# Nanobody substitutions against a DUF995 protein

The target is the DUF995 domain-containing protein from Labrenzia sp. 011.

Target sequence: MKNGILFSACVAISIAMFPQASSAASYKKLVSQGYKTSKLTRSRSGSMGWFVSGRDKKYFCKMRGGSVYIGGGKMGIYTSAGRLIPIDRDAYHSKQGVKKTDAPQLKDLKAGRPRPQDVGACSFAG

Starting nanobody, numbered sequentially along its chain: DVQLVESGGGLVQPGGSLRLSCAASESISKFYIMAWYRQGPGEQRELVAVIISNGIADYADSVKGRFTISRDNAKNMVYLLMSNLRPEDTAVYYCNRLEFGPWGQGTQVTVSS

Structure prediction before any mutation:
């Protein structure tokens, strides 16, 4: 009575599409090529970030999110959703062990002057 | 130094759910802020969720309404409950003290059909 043994091809070449940031570019690279950074704005999808524009190409670079200095000795958490949550600066420094130089100024982010480490993924936008 | 160990990642279909866990080597009641980050291939780590010691939480725009961060000081655990997962949520997930201290190994989350 039957049963054939089905040979499976054991070669599972996973043709996983490698995740490609195929339209992505590094913010650092774009700035080094002379691209200009907009004021902080919201993309169509709702994420906070910056348009980063050259002569004939434009990218949208999401902000990474994190802590920010907000002036007057105050700090906050600022996420890509655009919500600023105030935090206690003394508790942040003492309990987290963070030095003052680790966070950007919110005014610089808003004015289009992020540090490269403040910027997340960039994708082609036109 | 504080060691943070992430777990609970895996392969899941779109629309599915996972709960990530973060175990700490010290009492997390000492820490003002705990956070989850994720890093996709070729990308920088992105802040995904944050929780302050008073229970206030916030989220990245792309996960708001789908992810919930929580902390359990008695168990020394931080959690990320992820629901309605999408392929773009595929990443290595890390917990951290808002970018302070060493990063753990992370836990891989893969969302594909």
């Amino acid at each position: 009575m039957k049963n054939g043994i089905l040979f499976s091809a054991c070669v599972a070449i996973s043709i996983a599409m490698f995740p490609q940031a195929s339209s992505a570019a590094s913010y650092k690279k774009l700035v080094s090529q002379g691209y200009k950074t907009s004021k902080l704005t919201r993309s169509r999808s709702g994420s906070m970030g910056w348009f980063v524009s050259g002569r004939d190409k434009k990218y949208f670079c999401k902000m990474r999110g994190g802590s920010v200095y907000i002036g007057g000795g105050k700090m906050g958490i600022y996420t890509s959703a655009g919500r600023l949550i105030p935090i206690d600066r003394d508790a942040y420094h003492s309990k987290q062990g963070v030095k003052k130089t680790d966070a950007p100024q919110l005014k610089d982010l808003k004015a289009g002057r992020p540090r490269p480490q403040d910027v997340g993924a960039c994708s082609f936008a036109g | 130094d504080v060691q943070l160990v992430e777990s609970g990642g895996g392969l899941v279909q779109p629309g599915g759910s996972l709960r990530l866990s973060c175990a700490a080597s010290e009492s997390i009641s000492k820490f003002y802020i705990m956070a989850w980050y994720r890093q996709g291939p070729g990308e920088q780590r992105e802040l995904v969720a944050v929780i302050i010691s008073n229970g206030i939480a916030d989220y990245a725009d792309s996960v708001k309404g789908r992810f919930t961060i929580s902390r359990d000081n008695a168990k020394n655990m931080v959690y990320l409950l992820m629901s309605n997962l999408r392929p773009e949520d595929t990443a290595v997930y890390y917990c951290n003290r808002l970018e302070f201290g060493p990063w753990g190994q992370g836990t891989q989350v893969t969302v594909s059909s």

Every structure and outcome here is a prediction, and nothing comes from a binding experiment.

## Candidate 1: I to Y at position 33

The binder's I33, in CDR1, lies against target I77, I87 and Y92, and its backbone hydrogen-bonds to target Q96. With tyrosine, predicted affinity is far lower than for the parent, here the starting design. The complex can no longer be modelled reliably, perhaps because the ring is too large for this hydrophobic patch.

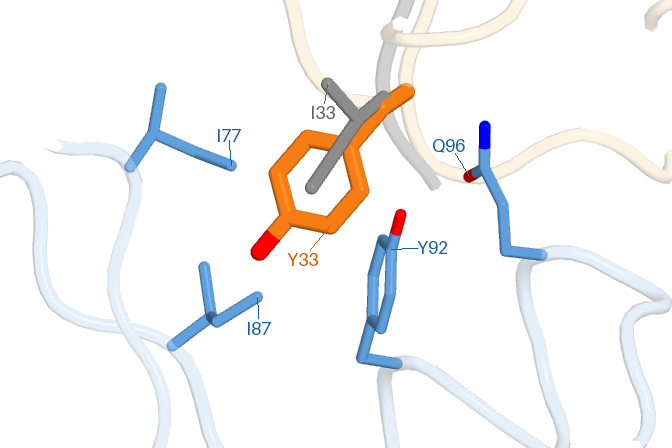
I to Y at position 33, with the old side chain gray, the new one orange, and target I77, I87, Y92 and Q96 blue. Each close-up shows one of several predicted models, with close polar atoms joined by dashes; the text follows the consensus of the predictions, so the two can differ.

## Candidate 2: Y to S at position 32

Next door, the binder's Y32 spreads across target I87, D88, A91, Y92 and K95 and hydrogen-bonds to the D88 backbone. Serine is predicted to be very harmful. No convincing binding arrangement emerges, probably because so short a side chain replaces neither the ring's surface nor its reach.

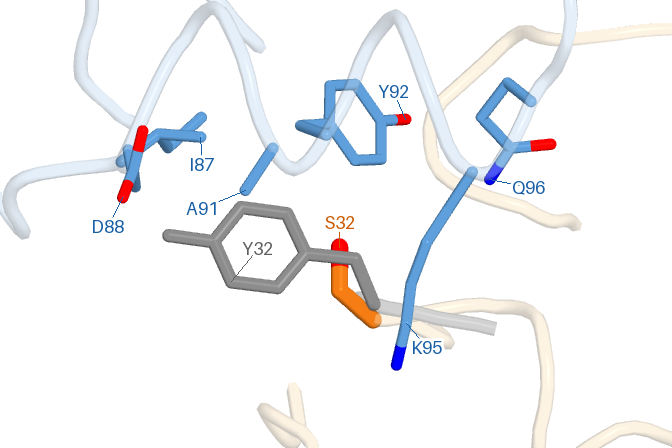
Y to S at position 32, beside target I87, D88, A91, Y92, K95 and Q96.

## Candidate 3: I to D at position 52

In CDR2, I52 rests on target I77. The modelled interaction gets much weaker with aspartate. The new residue finds no lasting partner, and binder Y32 loses its hold on target D88 and A91. A carboxylate likely prefers water to an isoleucine neighbour.

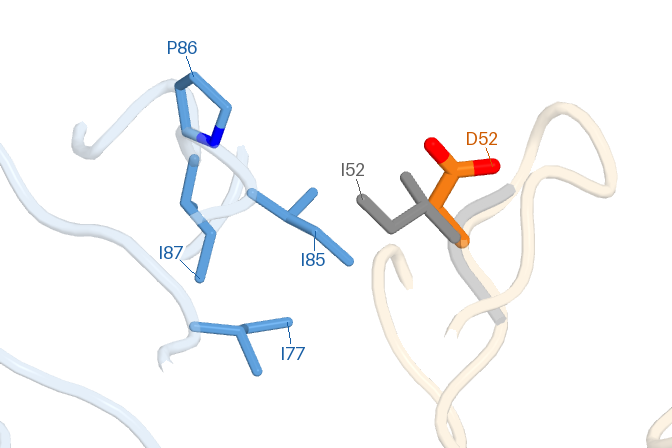
I to D at position 52, with target I77, I85, P86 and I87.

## Candidate 4: E to I at position 99

E99, in CDR3, forms a salt bridge with target R64. Predicted affinity is lower after the substitution. Isoleucine only grazes target R64, S67 and Y92, which apparently does not repay the lost charge pair.

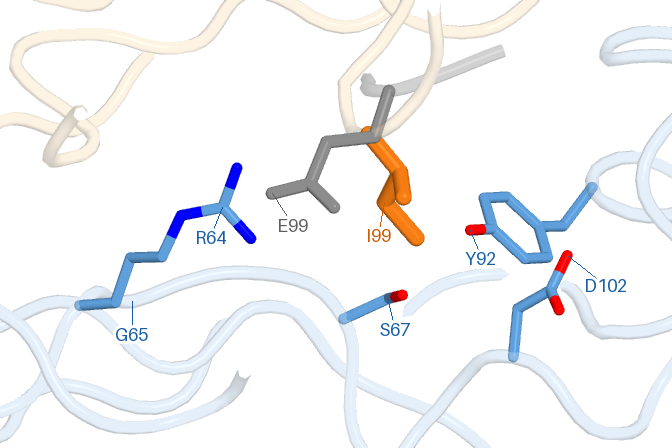
E to I at position 99, near target R64, S67 and Y92.

## Candidate 5: Y to G at position 59

Y59, in CDR2, hydrogen-bonds through its backbone to target T79. Glycine is predicted to be harmful. That bond disappears, leaving faint contact with target T79 and A81, while binder D58 lets go of T79 and binder D61 of target S47. Glycine's flexibility may loosen this whole stretch.

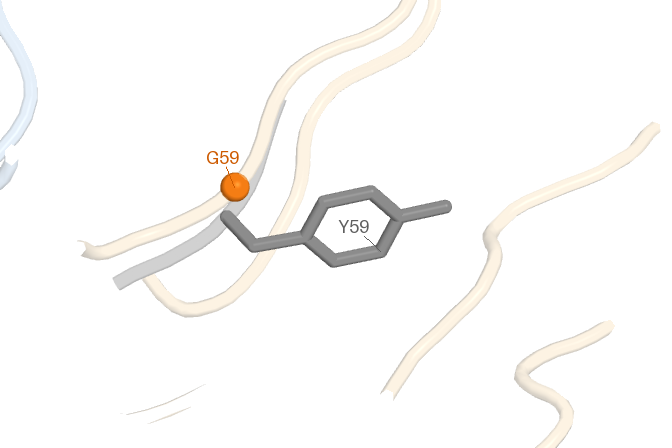
Y to G at position 59, with no target residue near enough to draw.

## Candidate 6: F to I at position 100

The ring of F100, in CDR3, sits against target Q96 and V98. With isoleucine the modelled interaction gets stronger, and this candidate becomes the parent. I100 keeps both partners and adds target Y92, suggesting that a branched aliphatic group fits this corner better than a flat ring.

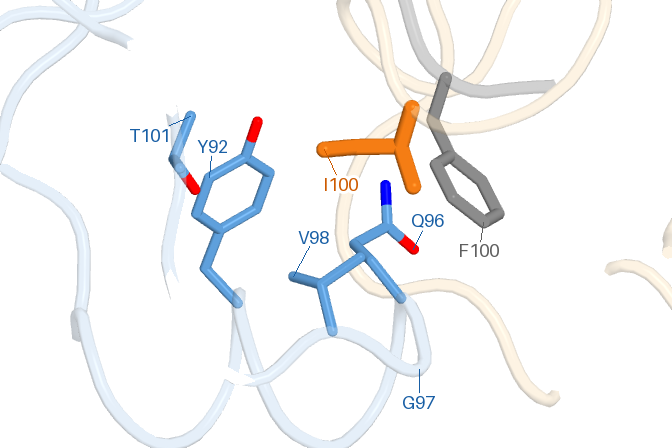
F to I at position 100, facing target Y92, Q96 and V98.

## Candidate 7: L to N at position 98

In the new parent, L98 of CDR3 contacts target S67, I77 and Y92, with a backbone hydrogen bond to Y92. Predicted affinity is much lower with asparagine. N98 hydrogen-bonds to S67 and Y92 but leaves I77, and binder I52 and I56 come away from target I77 and I85. Binder D61 gains a salt bridge to target R83, though binder K64 also brings a like charge near it. The polar gains seem a poor trade for hydrophobic packing.

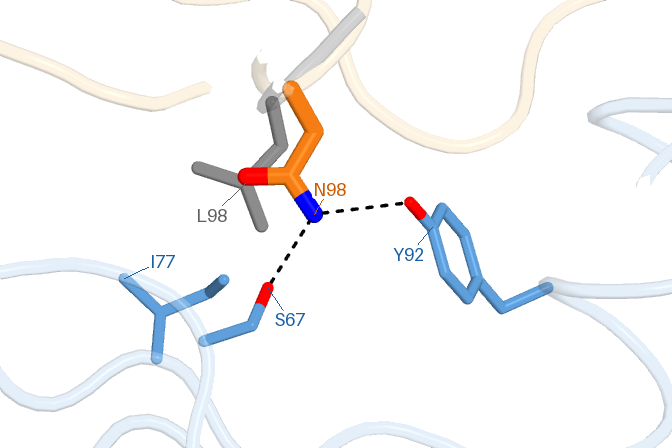
L to N at position 98, among target S67, I77 and Y92.

## Candidate 8: I to S at position 33

Binder I33 still touches target I77, I87 and Y92 and bonds to Q96 through its backbone. Serine makes the modelled interaction far weaker. Only a glancing contact with I77 remains at this position, and other contacts go too, including the bond from binder Y59 to target T79. A small polar group presumably leaves the hydrophobic patch poorly covered.

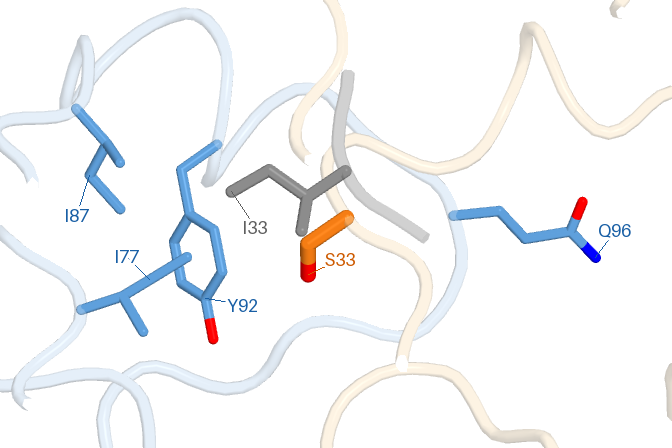
I to S at position 33, with target I77, I87, Y92 and Q96.

## Candidate 9: E to R at position 99

This substitution reverses the charge of binder E99, the salt-bridge partner of target R64. It is predicted to be harmful. R99 lies against R64, placing two positive charges together. Binder L47 and L98 gain contacts, while CDR1 loses those with target D88 and I87. Since isoleucine also fares worse here, the missing negative charge is the likely common cause.

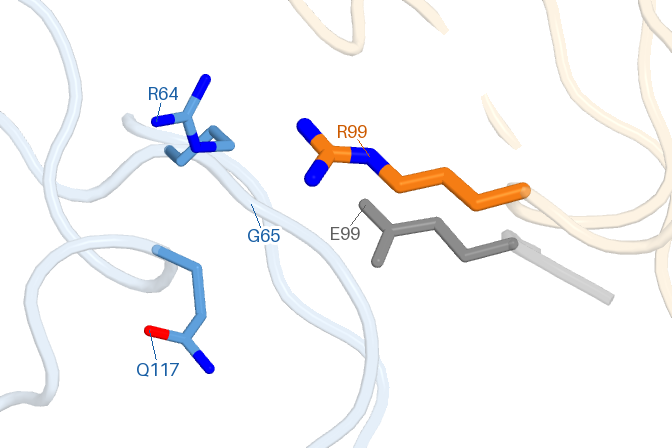
E to R at position 99, beside target R64, G65 and Q117.

## Candidate 10: I to V at position 33

Valine trims one carbon from the binder side chain that meets target I77, I87 and Y92. Predicted affinity is higher, so V33 joins I100 in the parent. Valine keeps Y92 and the backbone bond to target Q96 but gives up I77 and I87. Binder Y32 now leans on Q96, while a few other contacts lapse. The contacts alone do not explain the gain; a slightly smaller residue that is still nonpolar may let the loop settle more comfortably.

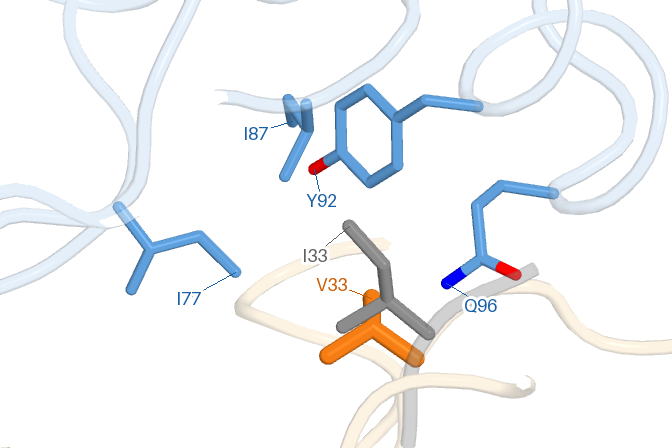
I to V at position 33, near target I77, I87, Y92 and Q96.

## Candidate 11: L to F at position 98

Binder L98 is tucked against target S67, I77 and Y92. The substitution is predicted to be very harmful. Phenylalanine keeps those partners and adds target G66 and a backbone bond to Y92, but binder Y32 and Q44 lose their packing against target Q96 and R64. The ring may overfill the site and shift the binder, despite touching more locally.

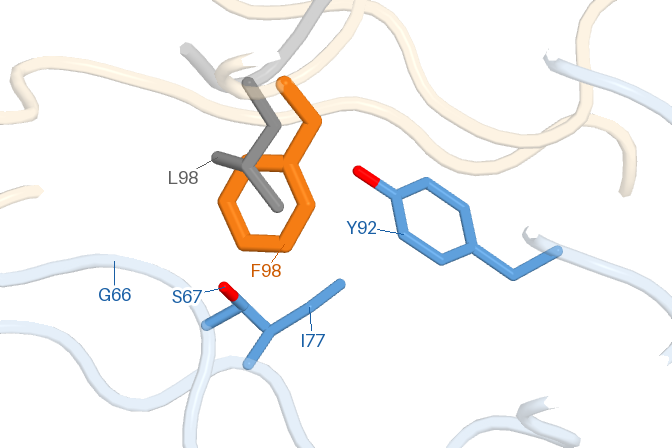
L to F at position 98, among target G66, S67, I77 and Y92.

## Candidate 12: D to Y at position 58

D58, in CDR2, hydrogen-bonds to target T79, forms a salt bridge with target R83 and touches target I85. With tyrosine, predicted affinity is far lower. The binder has no dependable placement, plausibly because a bulky neutral ring cannot stand in for a compact carboxylate.

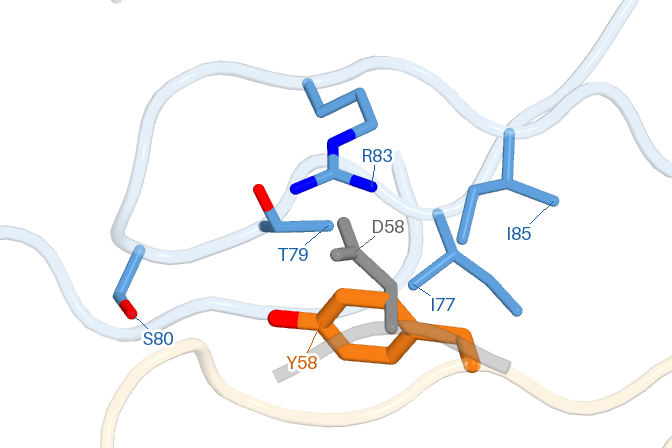
D to Y at position 58, facing target T79, R83 and I85.

## Candidate 13: Y to T at position 59

The parent's Y59 meets the target through its backbone bond to T79. Threonine is predicted to be harmless, with no clear gain, so the parent keeps tyrosine. The bond survives. Read alongside glycine, this suggests that the position needs a well-ordered backbone more than an aromatic ring.

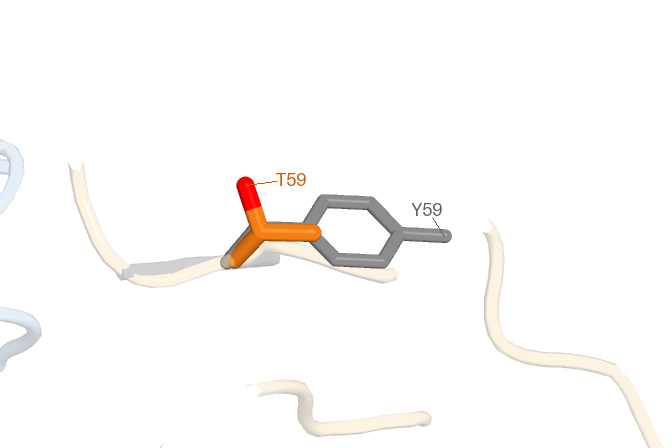
Y to T at position 59, with no target residue within drawing range.

## Candidate 14: K to G at position 30

K30, in CDR1, only brushes target K95. The modelled interaction gets much weaker with glycine. The marginal contact persists and binder R97 gains one with target Q96, so the contacts offer no explanation. Greater flexibility in the loop carrying Y32 and V33 is one possibility.

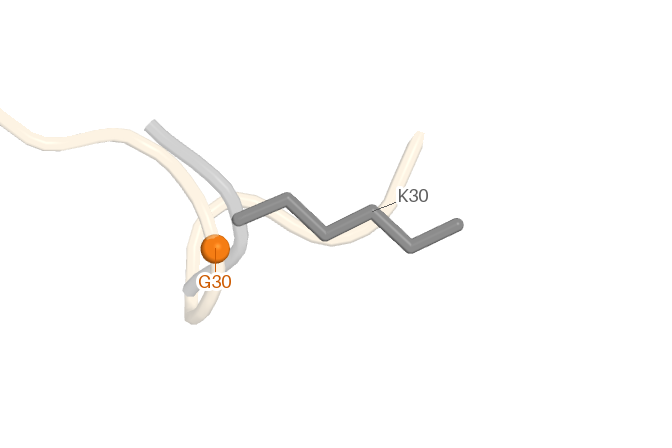
K to G at position 30, with no target residue close enough to show.

## Candidate 15: I to G at position 100

Binder I100 covers target Y92, Q96 and V98. Without its side chain, predicted affinity is lower. Glycine makes no persistent contact, and although nearby residues pick up some packing, binder Q44 loses its contacts with target R64 and P116. The loss of nonpolar surface is the simplest reading.

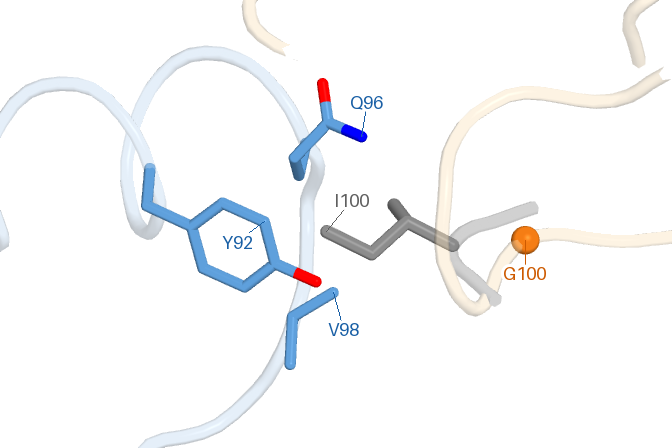
I to G at position 100, beside target Y92, Q96 and V98.

## Candidate 16: K to D at position 30

This substitution puts a negative charge where binder K30 skims target K95. The modelled interaction gets weaker. Aspartate stays at the fringe of K95 and forms no salt bridge. As with glycine, the contacts leave the result unexplained, and lysine may matter indirectly through the shape of CDR1.

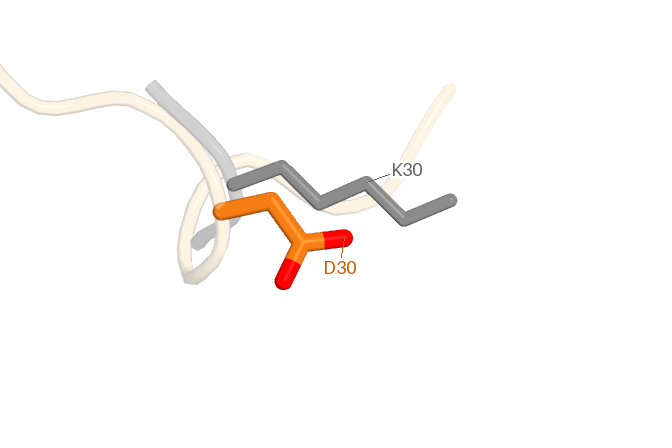
K to D at position 30, with no target residue near enough to appear.

## The resulting design and what the target favors

The best design is candidate 10, which carries I to V at position 33 and F to I at position 100. Its predicted affinity is far higher than that of the starting nanobody, and its interface is modelled with confidence.

Final sequence: DVQLVESGGGLVQPGGSLRLSCAASESISKFYVMAWYRQGPGEQRELVAVIISNGIADYADSVKGRFTISRDNAKNMVYLLMSNLRPEDTAVYYCNRLEIGPWGQGTQVTVSS

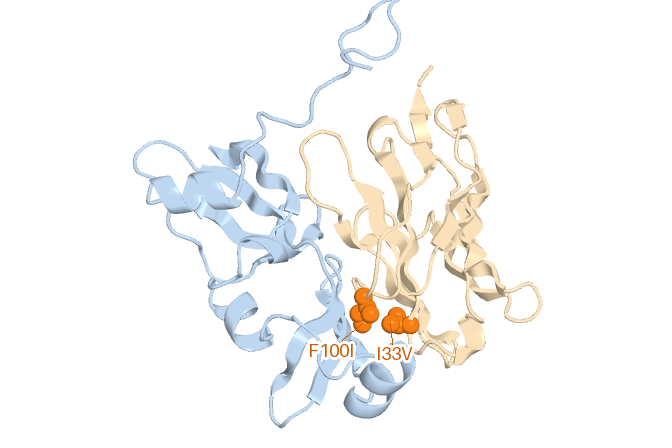
The final complex, with the target pale blue, the binder pale orange, and the substituted V33 and I100 side chains as orange spheres.

The predictions favor closely sized nonpolar side chains over the target surface formed by I77, I87, Y92, Q96 and V98. On the binder, that means valine at 33, isoleucine at 52, leucine at 98 and isoleucine at 100, alongside a tyrosine at 32 whose hydroxyl can reach the target backbone. They also favor acidic residues at binder positions 58 and 99, paired with target R83 and R64. Position 59 bonds through its backbone and accepts tyrosine or threonine, while lysine is the best residue tried at 30. Binder framework residues 43 to 47 and 61 also contact the target, but their preferences are untested.

The modelled results argue against aromatic rings or small polar groups at 33 and 98, serine at 32, aspartate at 30 or 52, removal of the acid at 58 or 99, and glycine at 30, 59 or 100. On this surface, a side chain's fit appears to matter more than how many neighbours it touches.